A nanobody against a putative transcriptional regulator from Bacillota

The target was a putative transcriptional regulator from Bacillota, or possibly one domain of it. The site lay across several helices and their adjoining loops, and the binder was a 117-residue nanobody.

Target sequence: MKNKIREIRKNKSITQTELANSIGISRPYLSDIERGVANPGGDIIIKIANYLNLLVEEIFFTNHVNHDEQKENPKYKNHVI

Starting nanobody: QVQLQESGGGLVQPGGSLRLSCAASGFTFSEYAMRWYRQAPGEEREFVAFINRDGSFINYADSVKGRFTISRDNGKNTLYLQMNSLKPEDTAVYFCVADSGLSRPSWGQGTQVTVSS

A model of the two together, with the target as the first chain:
Amino acid sequence: MKNKIREIRKNKSITQTELANSIGISRPYLSDIERGVANPGGDIIIKIANYLNLLVEEIFFTNHVNHDEQKENPKYKNHVI
Amino acid sequence: QVQLQESGGGLVQPGGSLRLSCAASGFTFSEYAMRWYRQAPGEEREFVAFINRDGSFINYADSVKGRFTISRDNGKNTLYLQMNSLKPEDTAVYFCVADSGLSRPSWGQGTQVTVSS
């Protein structure tokens, strides 16, 4: 899953450990997400967007609808940001 | 221009309480997520607490969970940190941080908290 998490996180001076702990995942799993190797579920995507104070679509870029609820169910877009 | 001013720090005994405030001006406070960080002498800055724009999403560092409470009053443009059951390891300068999402975060000047017998 293509994303800008690493760039955004570094610009905000947020460590990988800080982000992983704040959203309740392991640091290695976050590393895999940042590198685009893992495809996180909608709950984790929403928590990342909340913590970075951005919309999901400002962080995650996909050319296709994924099997996750991201673009098919508006409740997984983080509109509280 | 984003302006942040922390207050409420001081000297307190172990087990005591302090309430930090961060007065915000120069921006639409309700559009910003807010964070508290702290820095002890010789240490890197450490995450303490996070609150999103409307307070519906809150998170804490493990070291402060159950003792600290972050809150915000968007009507008064103020961020708060209630610190209970304070320990010597909570001694640090505490910073409030404003996050617009698209720009680099803005940092306050900090307020000193000292927990000592």

Numbering runs sequentially along each chain and follows no antibody scheme. Every structure and outcome here came from computation, and no affinity was measured.

At the start, the nanobody's CDR3 lay against target K12, N53 and L54, while CDR2 met target S22, K47, N50, Y51 and N53. CDR1 reached target Y51 and N53, and two framework residues, Y37 and F47, touched target E18. Each round made one substitution in the parent sequence, meaning the best design so far.

Round 1. D99Y, in CDR3, sharply decreased predicted affinity. The aspartate had rested against target K12 and formed a salt bridge with it, while its backbone hydrogen-bonded to target N53. With tyrosine, no reliable binding pose emerged. A neutral ring cannot supply that salt bridge, so losing the negative charge was a likely cause.

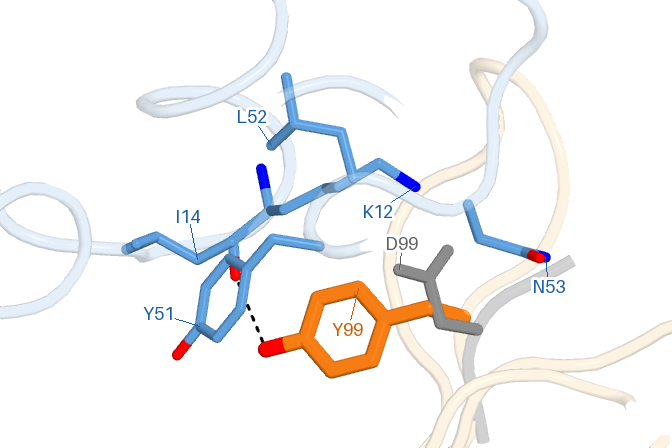
D99Y near target K12, Y51 and N53, with the old side chain in gray, the new one in orange and target residues in blue. Dashes in these pictures mark polar contacts in a single prediction; the text goes by what most predictions agree on, which may be fewer bonds.

Round 2. With D99G, predicted affinity again decreased steeply. The variant could not be placed on the target with any certainty. Glycine adds no bulk, so crowding could not explain both results at this position. What the two substitutions shared was removal of the carboxylate that paired with target K12.

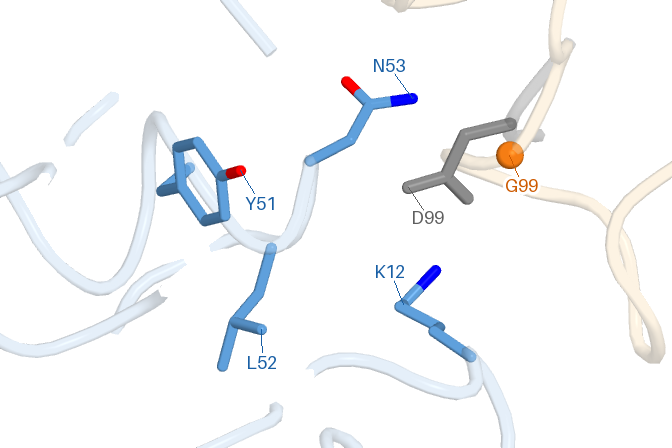
D99G laid onto the parent's pose, near target K12, Y51 and N53.

Round 3. R35T, in CDR1, decreased predicted affinity. The arginine had donated a hydrogen bond to the backbone of target Y51, and the threonine variant gave no dependable complex. Threonine can donate a hydrogen bond too, but it was probably too short to reach the same partner.

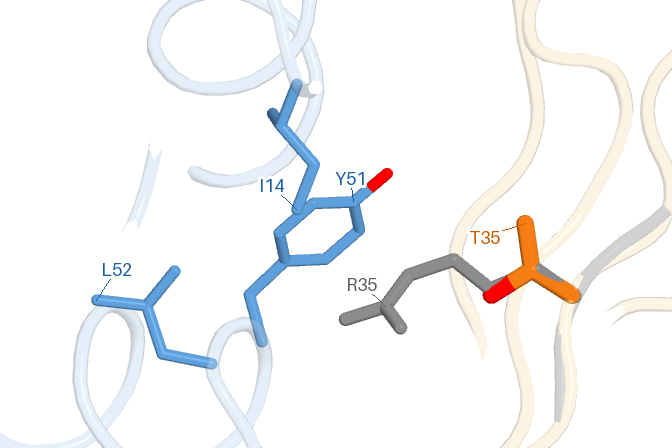
R35T laid onto the parent's pose, near target I14, Y51 and L52.

Round 4. F57W, in CDR2, greatly increased predicted affinity. Phenylalanine had lain against target K47 and N50. Tryptophan kept both and added target I23 and Y51, although the binder's F50 lost its contact with target N50. The larger ring plausibly buried more of the nonpolar surface offered by the isoleucine, the tyrosine and the lysine's hydrocarbon stem. This variant became the parent sequence.

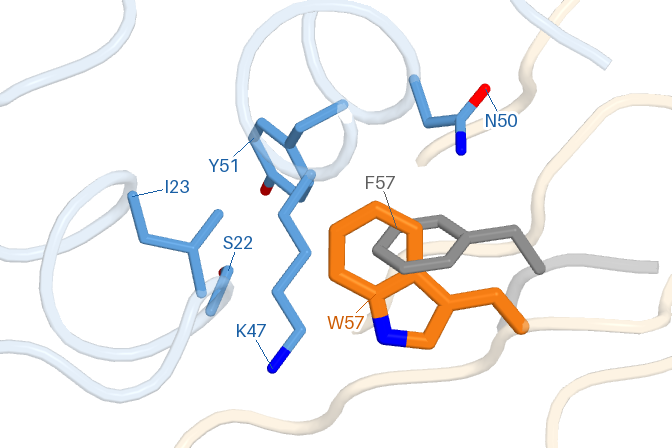
F57W with target I23, K47, N50 and Y51.

Round 5. For L102F, in CDR3, predicted affinity decreased. In the new parent sequence, leucine nestled against target I8 and L54 and made a backbone hydrogen bond to target N11. Phenylalanine kept L54 and picked up target E58, but lost I8 and the hydrogen bond. The flat ring seemed to fit this spot less well than a branched aliphatic side chain.

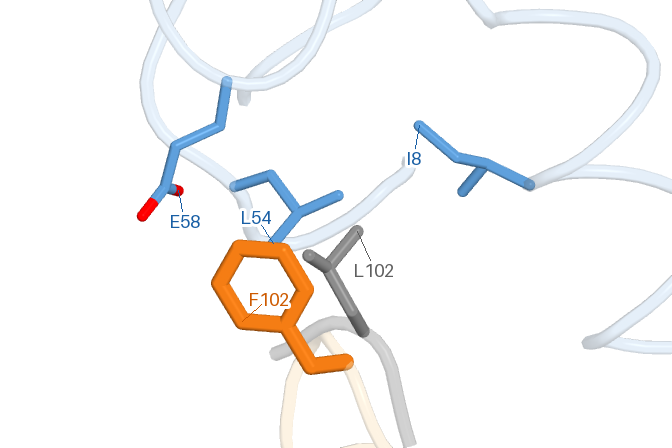
L102F with target I8, L54 and E58.

Round 6. S100D, also in CDR3, brought a large decrease in predicted affinity. Serine had hydrogen-bonded to target N53, and with aspartate the modelled binding mode became uncertain. The site may have lacked room for a bigger side chain, or the loop may have depended on the serine hydroxyl.

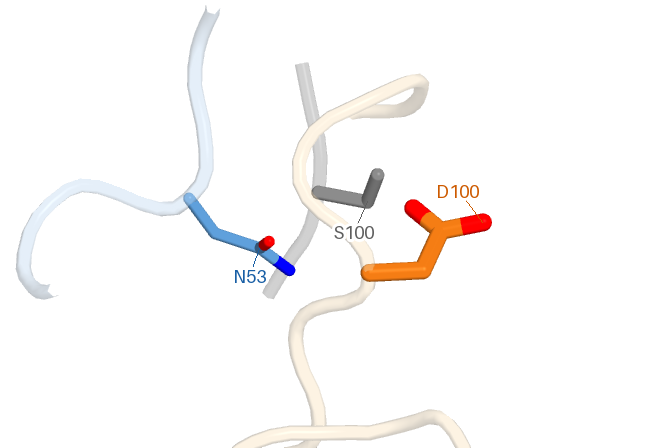
S100D beside target N53.

Round 7. Predicted affinity decreased markedly with P105Y, in CDR3. Proline had sat against target K12, whereas the tyrosine variant had no well-defined position on the target. Proline also restricts the backbone, so it may have helped shape the loop around that lysine. One substitution could not separate lost rigidity from added bulk.

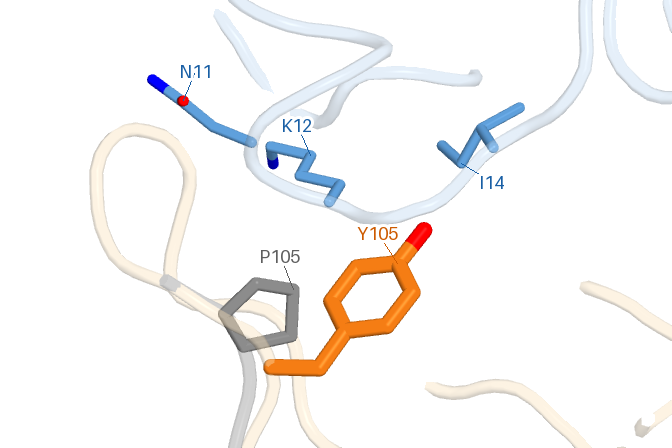
P105Y near target N11, K12 and I14.

Round 8. R35K decreased predicted affinity by a wide margin. In the current parent sequence, the arginine formed a salt bridge with target E18, touched target Y51 and hydrogen-bonded to its backbone. Lysine preserved the charge, yet yielded no trustworthy pose. Arginine's longer reach and flat guanidinium group, which can donate hydrogen bonds in several directions, apparently mattered beyond charge alone.

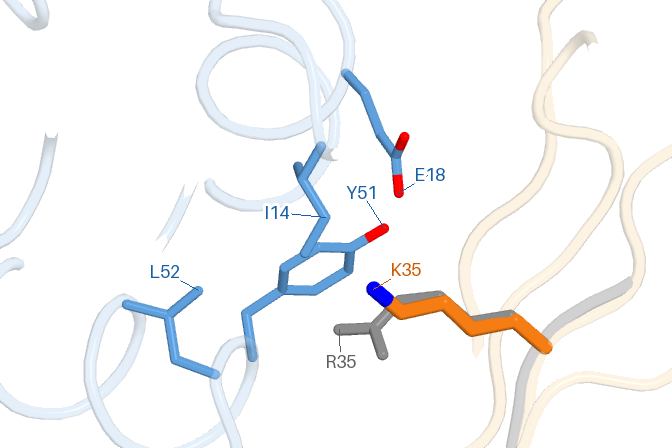
R35K laid onto the parent's pose, near target E18, Y51 and L52.

Round 9. R35L produced a steep decrease in predicted affinity. No clear binding arrangement was found. Leucine could offer nonpolar surface to target Y51, but neither the hydrogen bond nor the salt bridge to target E18. Together with threonine and lysine, it suggested a need for arginine's particular length and polar tip.

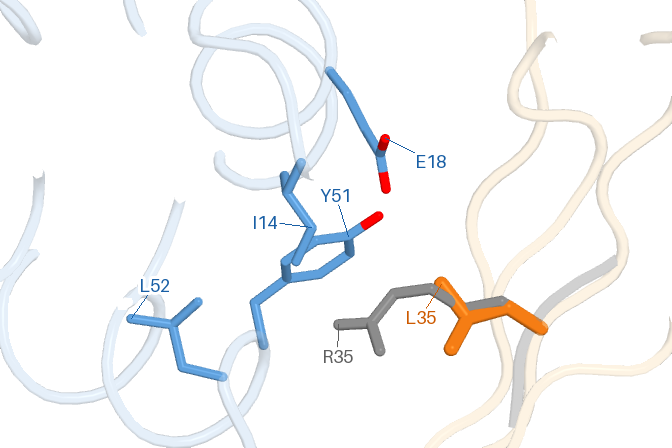
R35L laid onto the parent's pose, near target E18, Y51 and L52.

Round 10. With L102S, predicted affinity decreased greatly. Serine removed most of the hydrocarbon that had touched target I8 and L54, and the variant did not settle into a credible complex. Since phenylalanine had also fallen short, this patch seemed to call for both nonpolar character and a shape like leucine's.

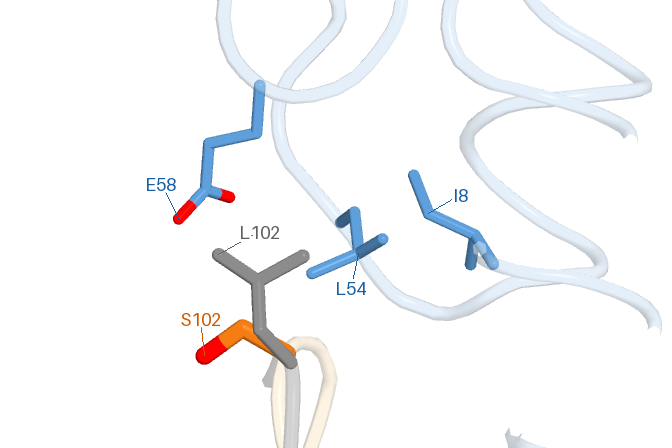
L102S laid onto the parent's pose, near target I8, L54 and E58.

Round 11. N59I, in CDR2, strongly decreased predicted affinity. Asparagine had both touched target S22 and hydrogen-bonded to it. The isoleucine variant could not be positioned reliably. Its branched hydrocarbon has no hydrogen-bonding group, which probably made it a poor neighbor for this polar part of the helix.

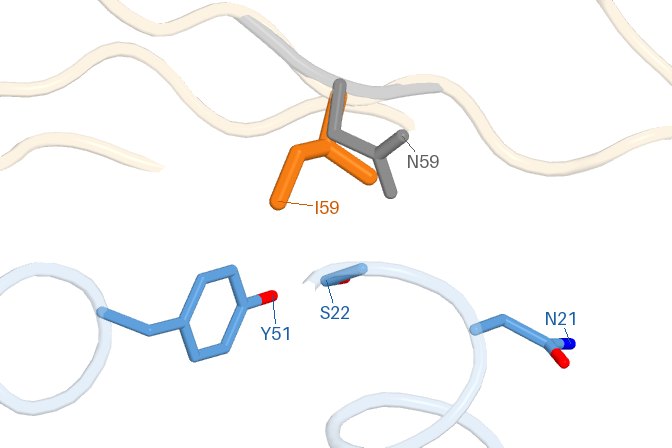
N59I laid onto the parent's pose, near target N21, S22 and Y51.

Round 12. A large decrease in predicted affinity followed D99F. As with tyrosine and glycine, no convincing complex replaced the one in which aspartate paired with target K12. Aromatic rings can interact favorably with lysine, but neither ring tried here appeared able to stand in for the salt bridge.

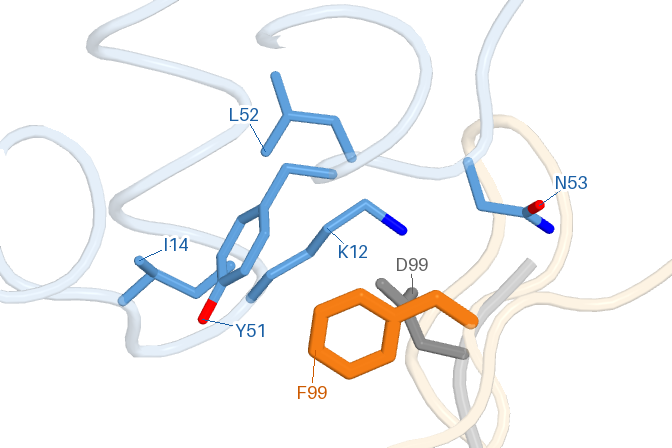
D99F near target K12, Y51 and N53.

Round 13. S100N decreased predicted affinity substantially. Asparagine could in principle have replaced serine's hydrogen bond to target N53, but the pose was left unresolved. Because this side chain is neutral, the earlier aspartate result was unlikely to reflect charge alone. Both replacements were larger than serine and lacked its hydroxyl.

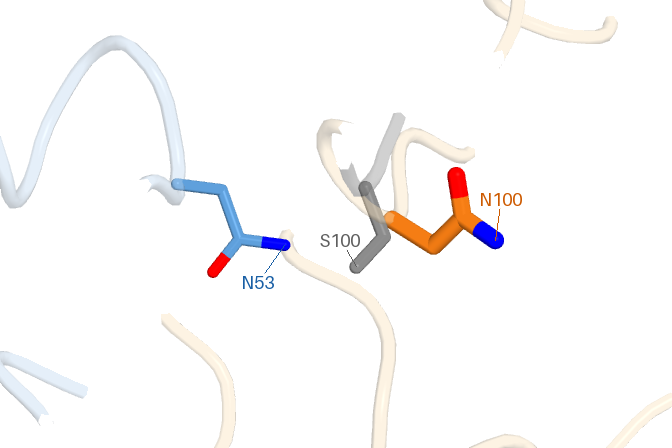
S100N beside target N53.

Round 14. For R53D, in CDR2, the decrease in predicted affinity was large. The binder's R53 had leaned on the target's N53 and hydrogen-bonded to it, and the aspartate variant gave no secure placement. The substitution shortened the side chain, removed its hydrogen-bond donors and reversed its charge, and any of these could have contributed.

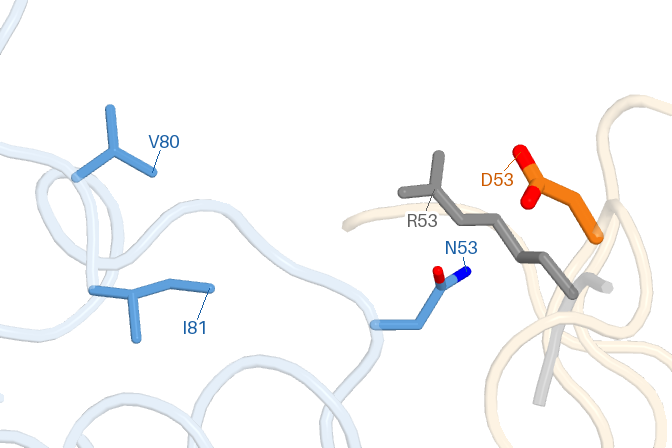
R53D in the binder, near target N53, V80 and I81.

Round 15. S103L, in CDR3, left predicted affinity essentially unchanged. Serine had only grazed target N11 and K12, and leucine merely brushed K12. The position seemed to lie at the rim of the interface, where extra hydrocarbon had little to bury itself against. The parent sequence kept its serine.

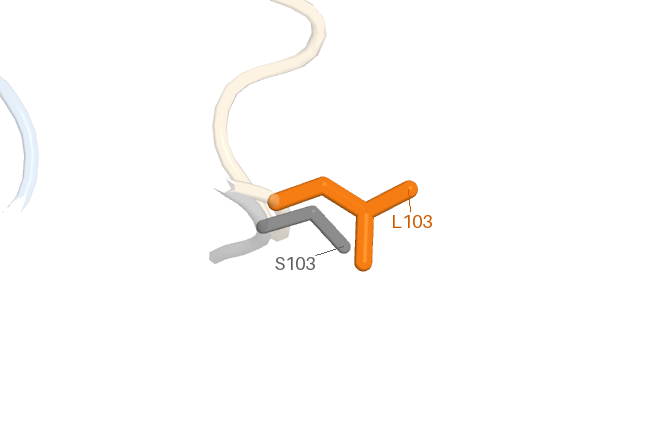
S103L, with no target residue close enough to be drawn.

Round 16. With E31T, in CDR1, predicted affinity increased. Both glutamate and threonine hydrogen-bonded to target N53 through the backbone. Elsewhere, the binder's R53 stopped packing against target N53 but kept its hydrogen bond. These contacts did not explain the gain, which may have come from removing a charge or subtly adjusting the loop. The substitution joined F57W in the parent sequence.

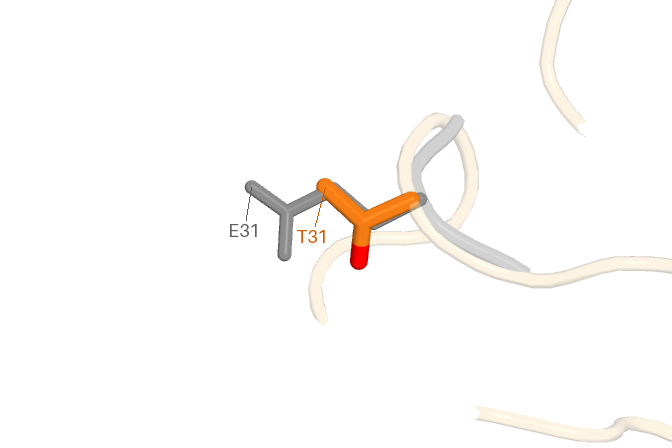
E31T, with no target residue close enough to be drawn.

Round 17. S100L sharply decreased predicted affinity. In this parent sequence, serine hydrogen-bonded to target N53 through its backbone. Leucine has the same backbone atoms, yet no firm pose was obtained. Acidic, neutral polar and nonpolar replacements had now all fared badly, suggesting that serine's small size or its hydroxyl helped the loop sit against N53.

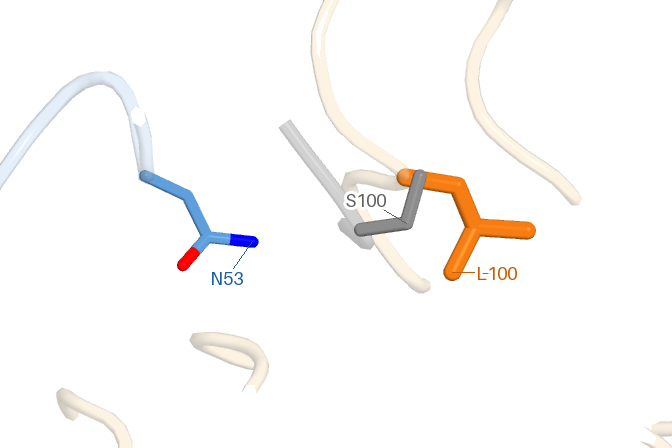
S100L beside target N53.

The best design overall carried F57W and E31T. Its predicted affinity was far higher than that of the starting nanobody, and its interface was modelled with confidence.

Final nanobody: QVQLQESGGGLVQPGGSLRLSCAASGFTFSTYAMRWYRQAPGEEREFVAFINRDGSWINYADSVKGRFTISRDNGKNTLYLQMNSLKPEDTAVYFCVADSGLSRPSWGQGTQVTVSS

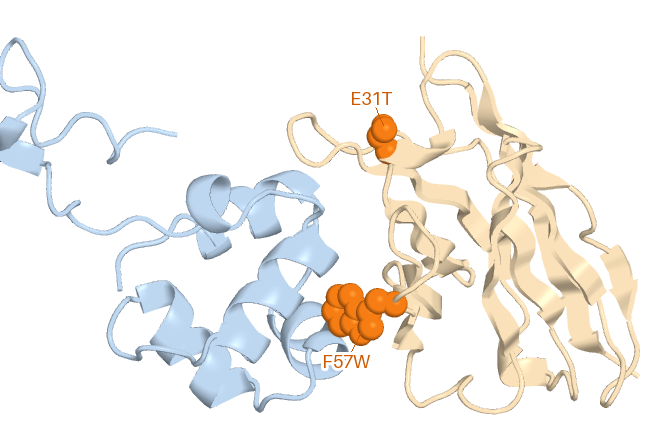
The whole final complex, with the target in pale blue, the binder in pale orange and the side chains that differ from the start as orange spheres.

What the predictions favored for this target was a precise polar network flanked by well-fitted nonpolar contacts. Target K12 called for an acidic partner, supplied by binder D99, with P105 alongside and a backbone hydrogen bond from G101. Target N53 gathered hydrogen bonds from binder R53 and the backbones of T31, D99 and S100. Arginine was preferred at binder position 35, reaching the backbone of target Y51, and asparagine at 59, beside target S22.

For packing, the predictions favored tryptophan at binder position 57, over target K47, N50 and Y51, and leucine at 102, against target L54. Binder Y37 and F47 met target E18, and F50 met target Y51, but these positions were never varied. Threonine was preferred to glutamate at 31 for unclear reasons, while 103 accepted serine or leucine.

The predictions argued against removing the charge at 99, enlarging S100, reversing the charge of binder R53, or putting isoleucine at 59 or tyrosine at 105. Even the conservative-looking R35K and L102F were disfavored. Added bulk paid off only at 57, where a larger ring kept the old contacts and found more surface to cover.